# Edits to a minibinder against a HEPN domain-containing protein

The target is a HEPN domain-containing protein from Candidatus Peregrinibacteria.

Target sequence (possibly a single domain): MTEDDVIRHWRMRAEESLQVAKLTHEDGHYAHALFNCHLAVEKALKAQYMDERREEAPPVHDLFLIAKSLRRQWTKVEEEQLGYLTQYAVAARYDDPDWAKAEATEENSARWIAATQDFLSFLLP

Starting binder sequence: QRRRFSARAFLEPLGRAAAEDPGTAKLVPLSLQFTLREARREARGDDDDGDDELDREIDRVVAGGEPEALVARVQKLIEQVAEVLA

In silico complex, binder last:
């Protein structure tokens, strides 16, 4: 498997995670939808990292750190969004009911799916 | 073939970005704290007393000071996290 094949595979897995986010949102599983938004962006960022650096993907889950390691410039809004998405991976792990009440809503899930689609639209070729 | 991951090479652009932008310098400690906690969990070194001072330093940096002092602290934190990730 070539390095380009590995990168293409990660990009495909990023798209799959976005589709899972949409499906779990439609089924009313908003925490899972938000978690999969995080996974989609993480995989897309890692694919870009491997493409730029010719290195193994970073063993981290913080989207802001991965993003800032890339050549691309980021707006303040995008940086804040990456921080929020990172927290969804944390929240899903701890199953925090206060977080679920505040964040894992239909409205918020739909908003972050749209934001994730935007991220993938410019991160994926 | 693809080179192995280098924690220092991964984090080095972050230090430059923090030096150039005070907003970035304020966000980086949160990301470093998250990354440190994830790395410790994966290594099964949950709450090592030897690492508690690093966590407290990150908390102080997040509580925030002037951007210039913050940049110096962030760069030091990056080196410490790079060591943990290595």
């Amino acid at each position: 498997m070539t390095e380009d094949d590995v990168i293409r595979h990660w990009r495909m897995r990023a798209e799959e995670s976005l589709q899972v986010a949409k499906l779990t949102h439609e089924d009313g599983h908003y925490a899972h939808a938000l978690f999969n938004c995080h996974l989609a962006v993480e995989k897309a960022l890692k694919a870009q990292y491997m493409d730029e650096r010719r290195e193994e993907a970073p063993p981290v889950h913080d989207l802001f750190l991965i993003a800032k390691s890339l050549r691309r410039q980021w707006t303040k809004v995008e940086e804040e969004q990456l921080g929020y998405l990172t927290q969804y991976a944390v929240a899903a792990r701890y199953d925090d009911p206060d977080w679920a009440k505040a964040e894992a809503t239909e409205e918020n899930s739909a908003r972050w799916i749209a934001a994730t689609q935007d991220f993938l639209s410019f991160l994926l070729p | 073939q693809r080179r192995r991951f280098s924690a220092r090479a991964f984090l080095e652009p972050l230090g430059r970005a923090a030096a150039e932008d005070p907003g970035t310098a304020k966000l980086v400690p949160l990301s470093l704290q998250f990354t440190l906690r994830e790395a410790r969990r994966e290594a099964r070194g949950d709450d090592d007393d030897g690492d508690d001072e690093l966590d407290r330093e990150i908390d102080r940096v997040v509580a925030g000071g002037e951007p210039e002092a913050l940049v110096a602290r962030v760069q030091k934190l990056i080196e410490q996290v790079a060591e943990v990730l290595a």

All structures and binding effects described here are computed predictions, not measurements.

## A9D/D21L/S31Y

In the starting binder, the first parent, Ala9 makes a backbone hydrogen bond to target Arg53, Asp21 lies near like-charged target Glu79, and Ser31 hydrogen-bonds to target Asp62 and touches Leu65. The variant is predicted to bind far worse and is discarded. It has no reliable modelled pose, and no single edit can be blamed.

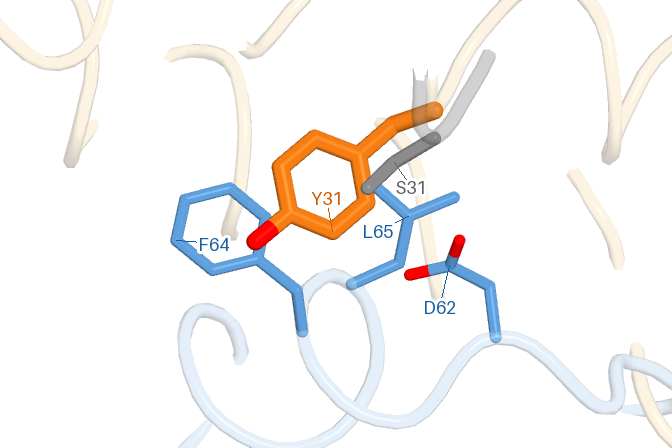
S31Y overlaid on the parent's pose near target Asp62, Phe64 and Leu65, with the old side chain gray, the new one orange and target residues blue. Each close-up shows one of several predicted models, with close polar atoms joined by dashes; the discussion ignores those that don't recur across predictions.

## R44N

Binder Arg44, in helix 2, has no persistent target contact. Predicted binding is essentially unchanged, and the parent stays. Asn44 likewise makes no lasting contact, which probably explains the neutral result.

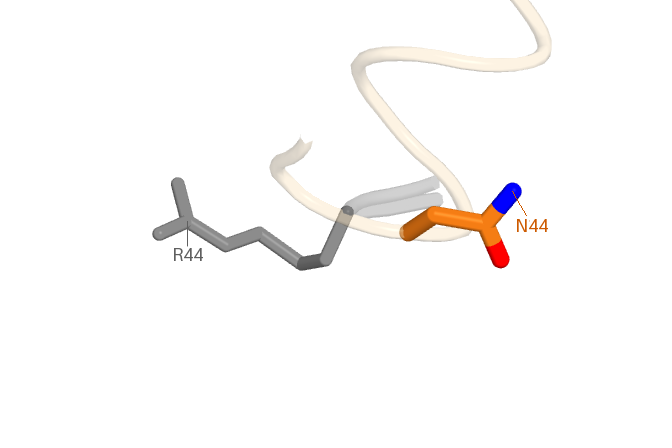
R44N, with no target residue near enough to draw.

## F34N

Binder Phe34, in helix 2, rests against target His61, Asp62, Thr86 and Val90. This variant is predicted to bind better and becomes the parent. Asn34 only grazes target Gln87, and binder Arg41 no longer sits near like-charged target Arg93. A small amide may suit this largely polar patch better than a bulky hydrophobic ring.

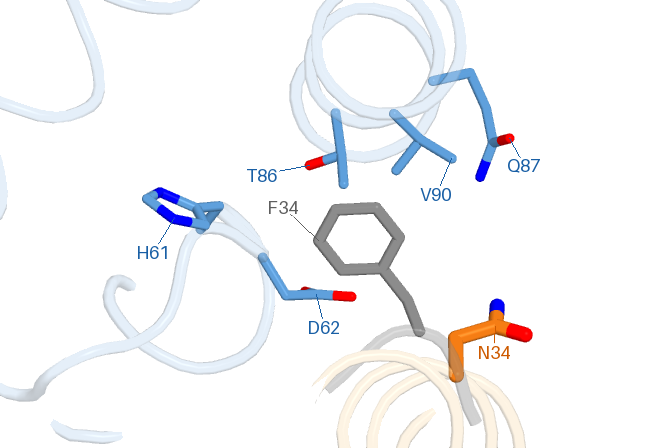
F34N with target His61, Asp62, Thr86, Gln87 and Val90.

## F5W

Phe5, in the binder's N-terminal loop, lies against target Glu56, Pro58 and Pro59. With tryptophan, the design is predicted to bind about as well, so Phe5 is retained. Trp5 still covers both prolines, while contacts elsewhere are both gained and lost. Aromatic rings stack well on proline, and either ring seems sufficient.

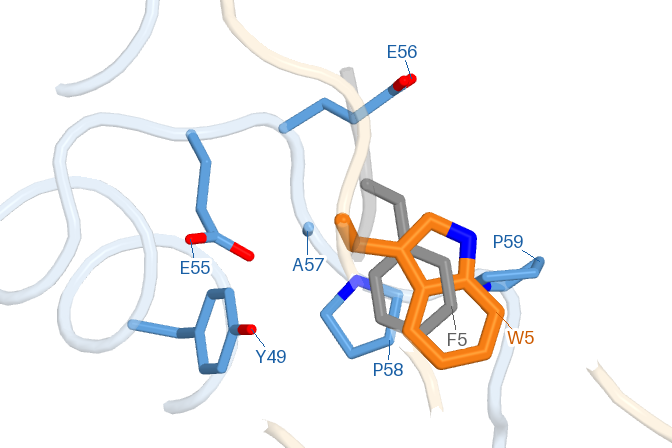
F5W with target Glu56, Ala57, Pro58 and Pro59.

## F5W/F10Y/K26Y

Binder Phe5 covers the target's proline pair, while Lys26 in helix 2 has no stable contact. Phe10, in helix 1, sits among target Tyr49, Pro58, Val60, Leu65, Ile66 and Ser69. The combination is predicted to bind much worse and is dropped. No dependable complex emerges. Since F5W alone is neutral, burial of the Tyr10 hydroxyl in a mostly nonpolar pocket is a plausible cause, though it is not tested separately.

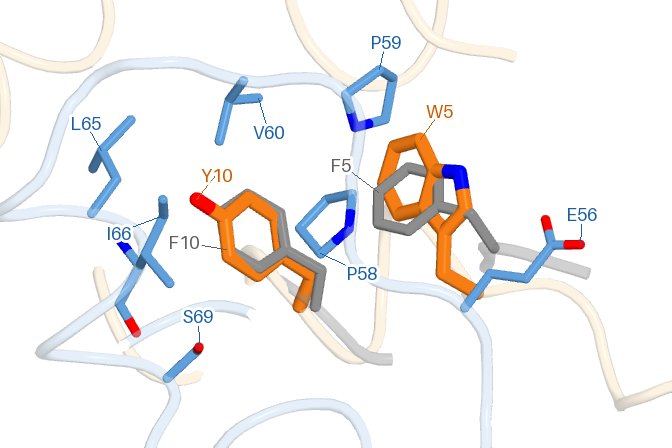
F10Y and F5W with target Pro58, Pro59, Val60, Leu65 and Ile66.

## L14Q

Binder Leu14, in helix 1, contacts target Leu65 and Lys68. The glutamine variant is predicted to bind far worse, and leucine stays. The binder cannot be placed with confidence. A polar amide is probably a poor partner for the target leucine and the aliphatic stem of the lysine.

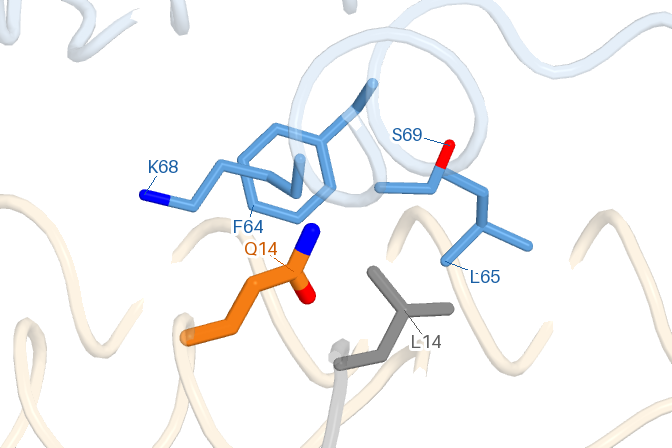
L14Q superimposed on the parent's pose, with target Phe64, Leu65, Lys68 and Ser69.

## L14M/L32A/L85F

Binder Leu14 touches target Leu65 and Lys68, Leu32 in helix 2 also meets Leu65, and Leu85 in helix 4 meets target Val60. Predicted binding is much worse, so all three leucines remain. The pose is uncertain. Reshaping three hydrophobic side chains may disturb the interface or the binder's own packing, but their effects cannot be separated.

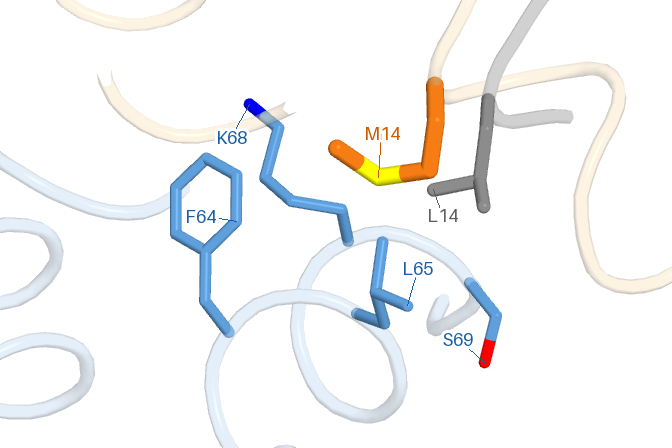
L14M with target Phe64, Leu65, Lys68 and Ser69.

## S6A

Ser6, in the binder's N-terminal loop, hydrogen-bonds through its backbone to target Glu55. The variant is predicted to bind far worse and is rejected. It has no well-defined pose. The contact does not explain this, since alanine has the same backbone; a polar side chain may help shape the loop as it enters helix 1.

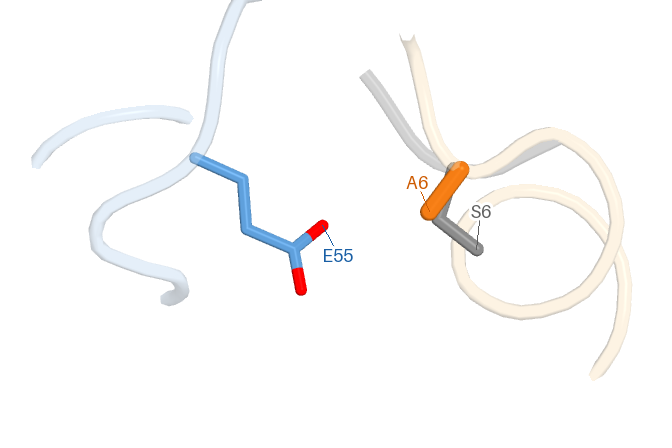
S6A with target Glu55.

## E38R

Binder Glu38, in helix 2, hydrogen-bonds to target Tyr94. With the charge reversed, the design is predicted to bind worse, and Glu38 is kept. Arg38 lies against target His61 instead, while binder Ser6 and Leu85 lose their contacts with target Glu55 and Val60, respectively. A positive charge may be unwelcome near target Arg93, which pairs with Glu38 in the starting complex.

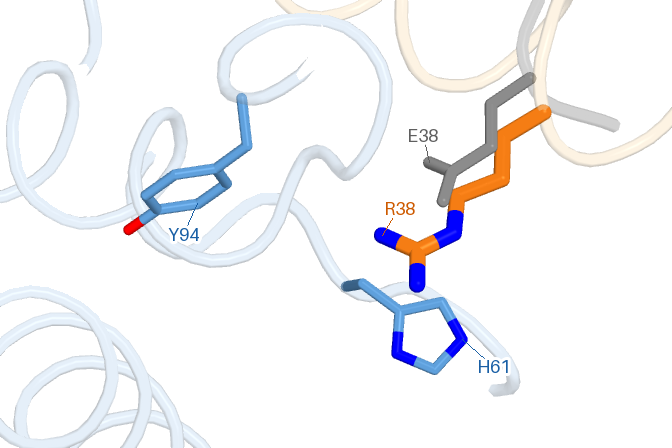
E38R with target His61 and Tyr94.

## S31R

Binder Ser31, in helix 2, hydrogen-bonds to target Asp62 and touches Leu65. The arginine variant is predicted to bind better and is carried forward. Arg31 forms a salt bridge with Asp62, keeps Leu65 and reaches target Phe64 and Gly83, although binder Leu85 leaves target Val60. The gain probably comes from covering more surface while preserving a polar link to Asp62.

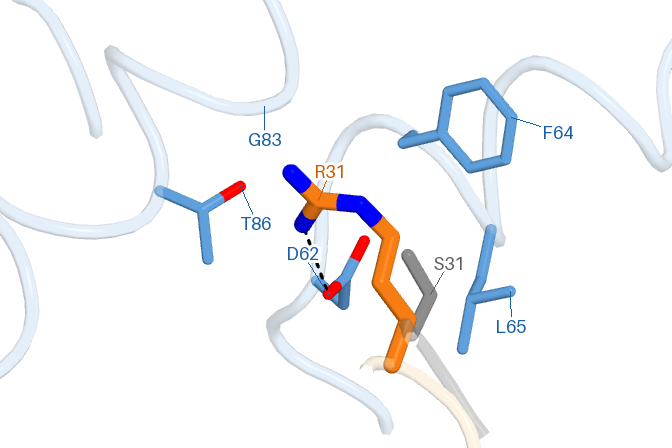
S31R with target Asp62, Phe64, Leu65, Gly83 and Thr86.

## F5N

Binder Phe5 rests on target Pro58 and Pro59. Asparagine here gives far worse predicted binding, and the parent is unchanged. Asn5 holds no lasting contact, and binder Arg2 loses its packing against target Glu3, Glu55 and Glu56. Together with the tolerance of tryptophan, this suggests that an aromatic ring anchors the loop.

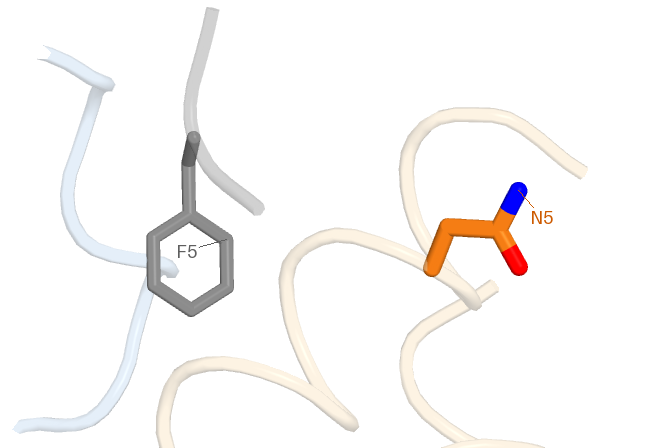
F5N, with the parent binder overlaid on the variant's pose and no target residue near enough to draw.

## T24Q

Binder Thr24, in helix 2, only brushes target Lys68. The variant is predicted to bind much worse and is set aside. No reliable pose is found, and so slight an original contact does not account for the loss.

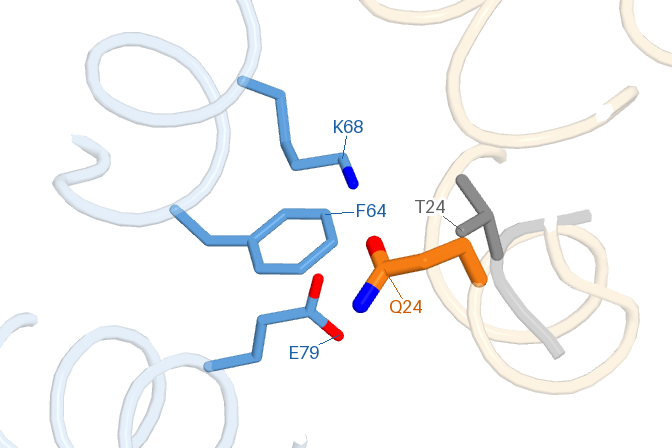
T24Q overlaid on the parent's pose, with target Phe64, Lys68 and Glu79.

## R3Y/A17I/E38D

Binder Arg3 pairs its backbone with those of target Arg54 and Glu56, hydrogen-bonds to the Arg53 backbone and forms a salt bridge with Glu55. Binder Ala17, in helix 1, grazes target Lys68, and Glu38 now just grazes target His61. This variant is predicted to bind far worse and is not kept. Its placement is unresolved. Losing the arginine's polar contacts may contribute, but so may either other edit.

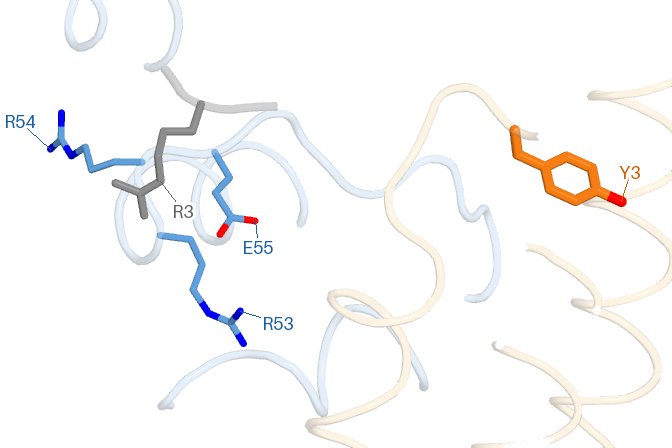
R3Y superimposed on the parent's pose, with target Arg53, Arg54 and Glu55.

## L14Y

Binder Leu14 still lies against target Leu65 and Lys68. With tyrosine, the design is predicted to bind far worse, so leucine is retained. The complex cannot be modelled reliably. Since glutamine is also disfavored, the site appears to need both leucine's nonpolar character and its moderate size.

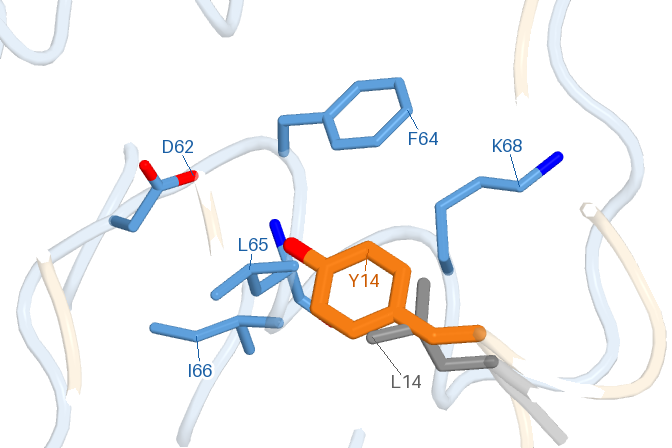
L14Y overlaid on the parent's pose, with target Phe64, Leu65, Ile66 and Lys68.

## E38R

In the parent that now carries Arg31, binder Glu38 makes only marginal contact with target His61. Predicted binding is much worse with arginine, and the edit is discarded. This time no credible pose remains. The larger penalty may reflect accumulating positive charge along helix 2, though the contacts do not establish this.

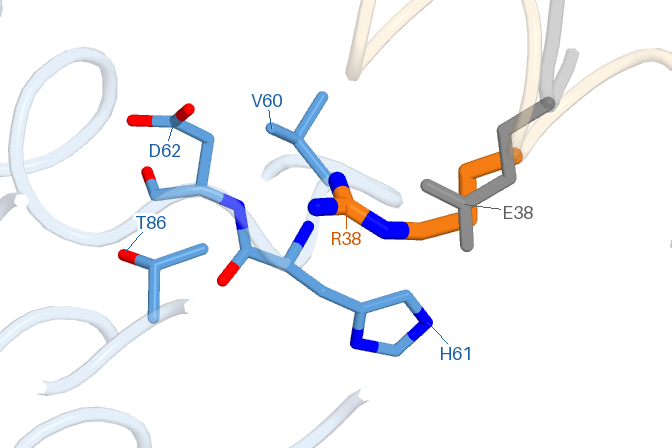
E38R superimposed on the parent's pose, with target Val60, His61, Asp62 and Thr86.

## R3K/F10M/L27V

Binder Arg3 bonds to the target segment from Arg53 to Glu56, Phe10 fills the mostly nonpolar pocket, and Leu27 in helix 2 touches target Phe64. The variant is predicted to bind worse, and the parent stands. Lys3 keeps the backbone pairing but loses the salt bridge and the Arg53 bond. Met10 misses target Leu65 and Ser69, whereas Val27 still reaches Phe64. The losses at either position 3 or 10 could explain the decline.

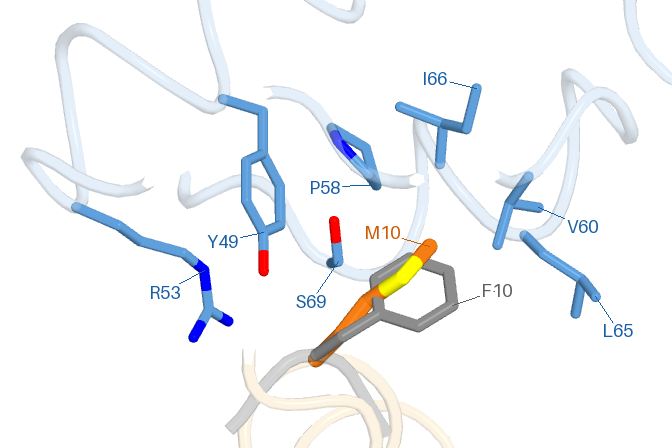
F10M with target Tyr49, Pro58, Val60, Leu65, Ile66 and Ser69.

## R2L/S6D/P29A

Binder Arg2 lies against target Glu3, Glu55 and Glu56, the Ser6 backbone bonds to Glu55, and Pro29 in helix 2 has no persistent contact. The combination is predicted to bind better, and all three edits enter the parent. Leu2 contacts target Glu3, Val6, Met50, Arg54 and Glu55, Asp6 keeps the backbone bond, and Ala29 stays off the interface. Hydrophobic contact with Val6 and Met50 may help, as may removing a proline from a helix, but neither effect is isolated.

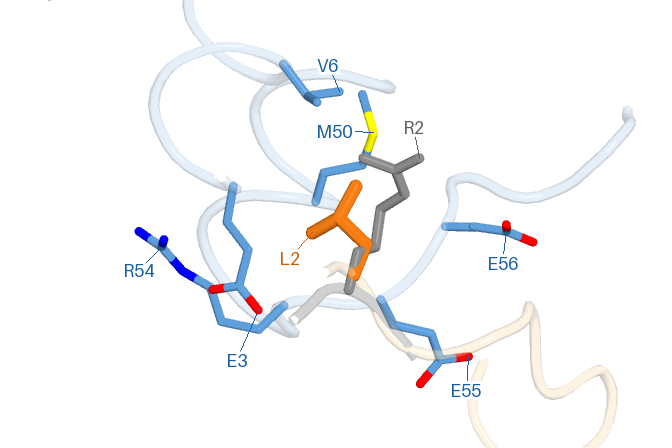
R2L with target Glu3, Val6, Met50, Arg54, Glu55 and Glu56.

## L2Y/R31Q/T35M

Binder Leu2 occupies the patch around target Val6 and Met50. Arg31 pairs with target Asp62, touches Phe64 and Leu65, and bonds to the Gly83 backbone. Thr35, in helix 2, skims target Val60, Asp62 and Leu65. The variant is predicted to bind far worse and is dropped. Tyr2 loses Met50, and Gln31 loses the salt bridge, Phe64 and Gly83. These losses together may outweigh the closer packing of Met35 against Val60 and Leu65.

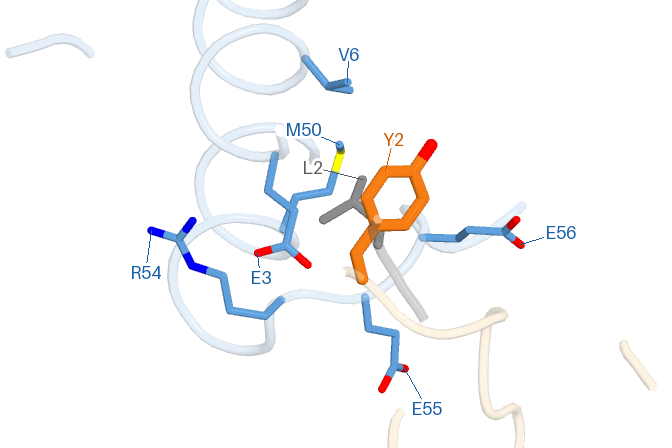
L2Y with target Glu3, Val6, Met50, Arg54, Glu55 and Glu56.

## R31H

Binder Arg31 forms its salt bridge with target Asp62 and contacts Phe64, Leu65 and Gly83. The histidine variant is predicted to bind comparably, and arginine stays. His31 hydrogen-bonds to Asp62 and retains Phe64 and Leu65. A polar link combined with this packing therefore seems sufficient, even without a salt bridge.

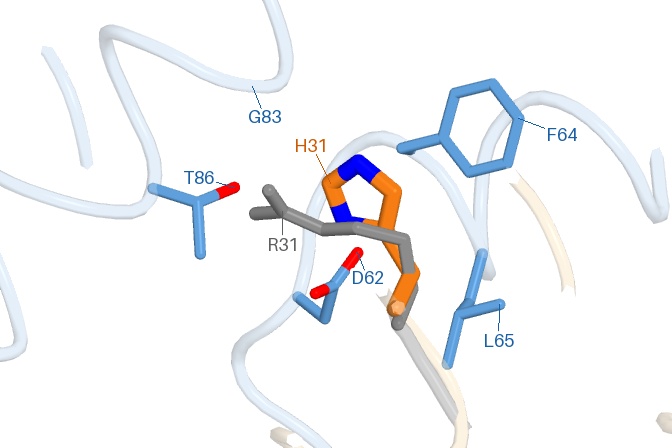
R31H with target Asp62, Phe64, Leu65, Gly83 and Thr86.

## R2L/S6D/P29A/S31R/F34N

The best design carries these five edits. It is predicted to bind far better than the starting binder, with a confidently modelled interface.

Final binder sequence: QLRRFDARAFLEPLGRAAAEDPGTAKLVALRLQNTLREARREARGDDDDGDDELDREIDRVVAGGEPEALVARVQKLIEQVAEVLA

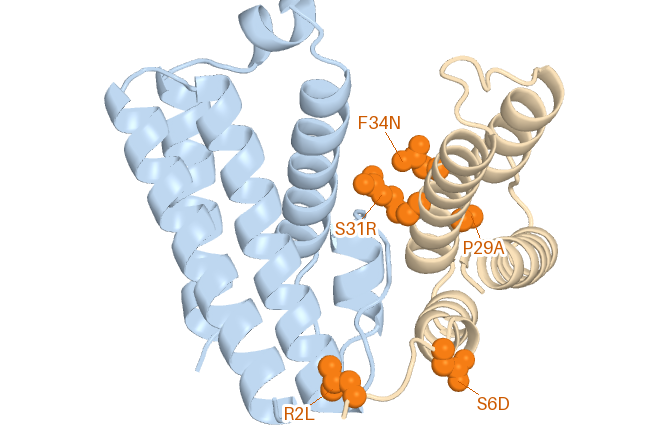
The whole final complex, with the target pale blue, the binder pale orange and side chains that differ from the start as orange spheres.

The predictions favor a binder loop that runs along target Arg53 to Pro59. Binder Arg3 supplies backbone pairing and a salt bridge to target Glu55, and an aromatic residue at position 5 covers the two prolines. Leucine at position 2, against target Val6 and Met50, is supported only in combination with other edits. Position 6 accommodates serine or, in that same combination, aspartate.

On the helices, the predictions favor nonpolar side chains around target Val60, Phe64 and Leu65, notably binder Phe10 and Leu14, with further contacts from Leu27, Val28, Leu32 and Leu85. Position 31 does best with arginine or histidine, which bond to target Asp62 while reaching Phe64, and position 34 prefers asparagine to phenylalanine.

Single edits argue against asparagine at binder position 5, alanine at 6, glutamine or tyrosine at 14, glutamine at 24 and arginine at 38. Replacing Arg3 or Phe10 also looks unfavorable for predicted binding, although that evidence comes only from combined edits.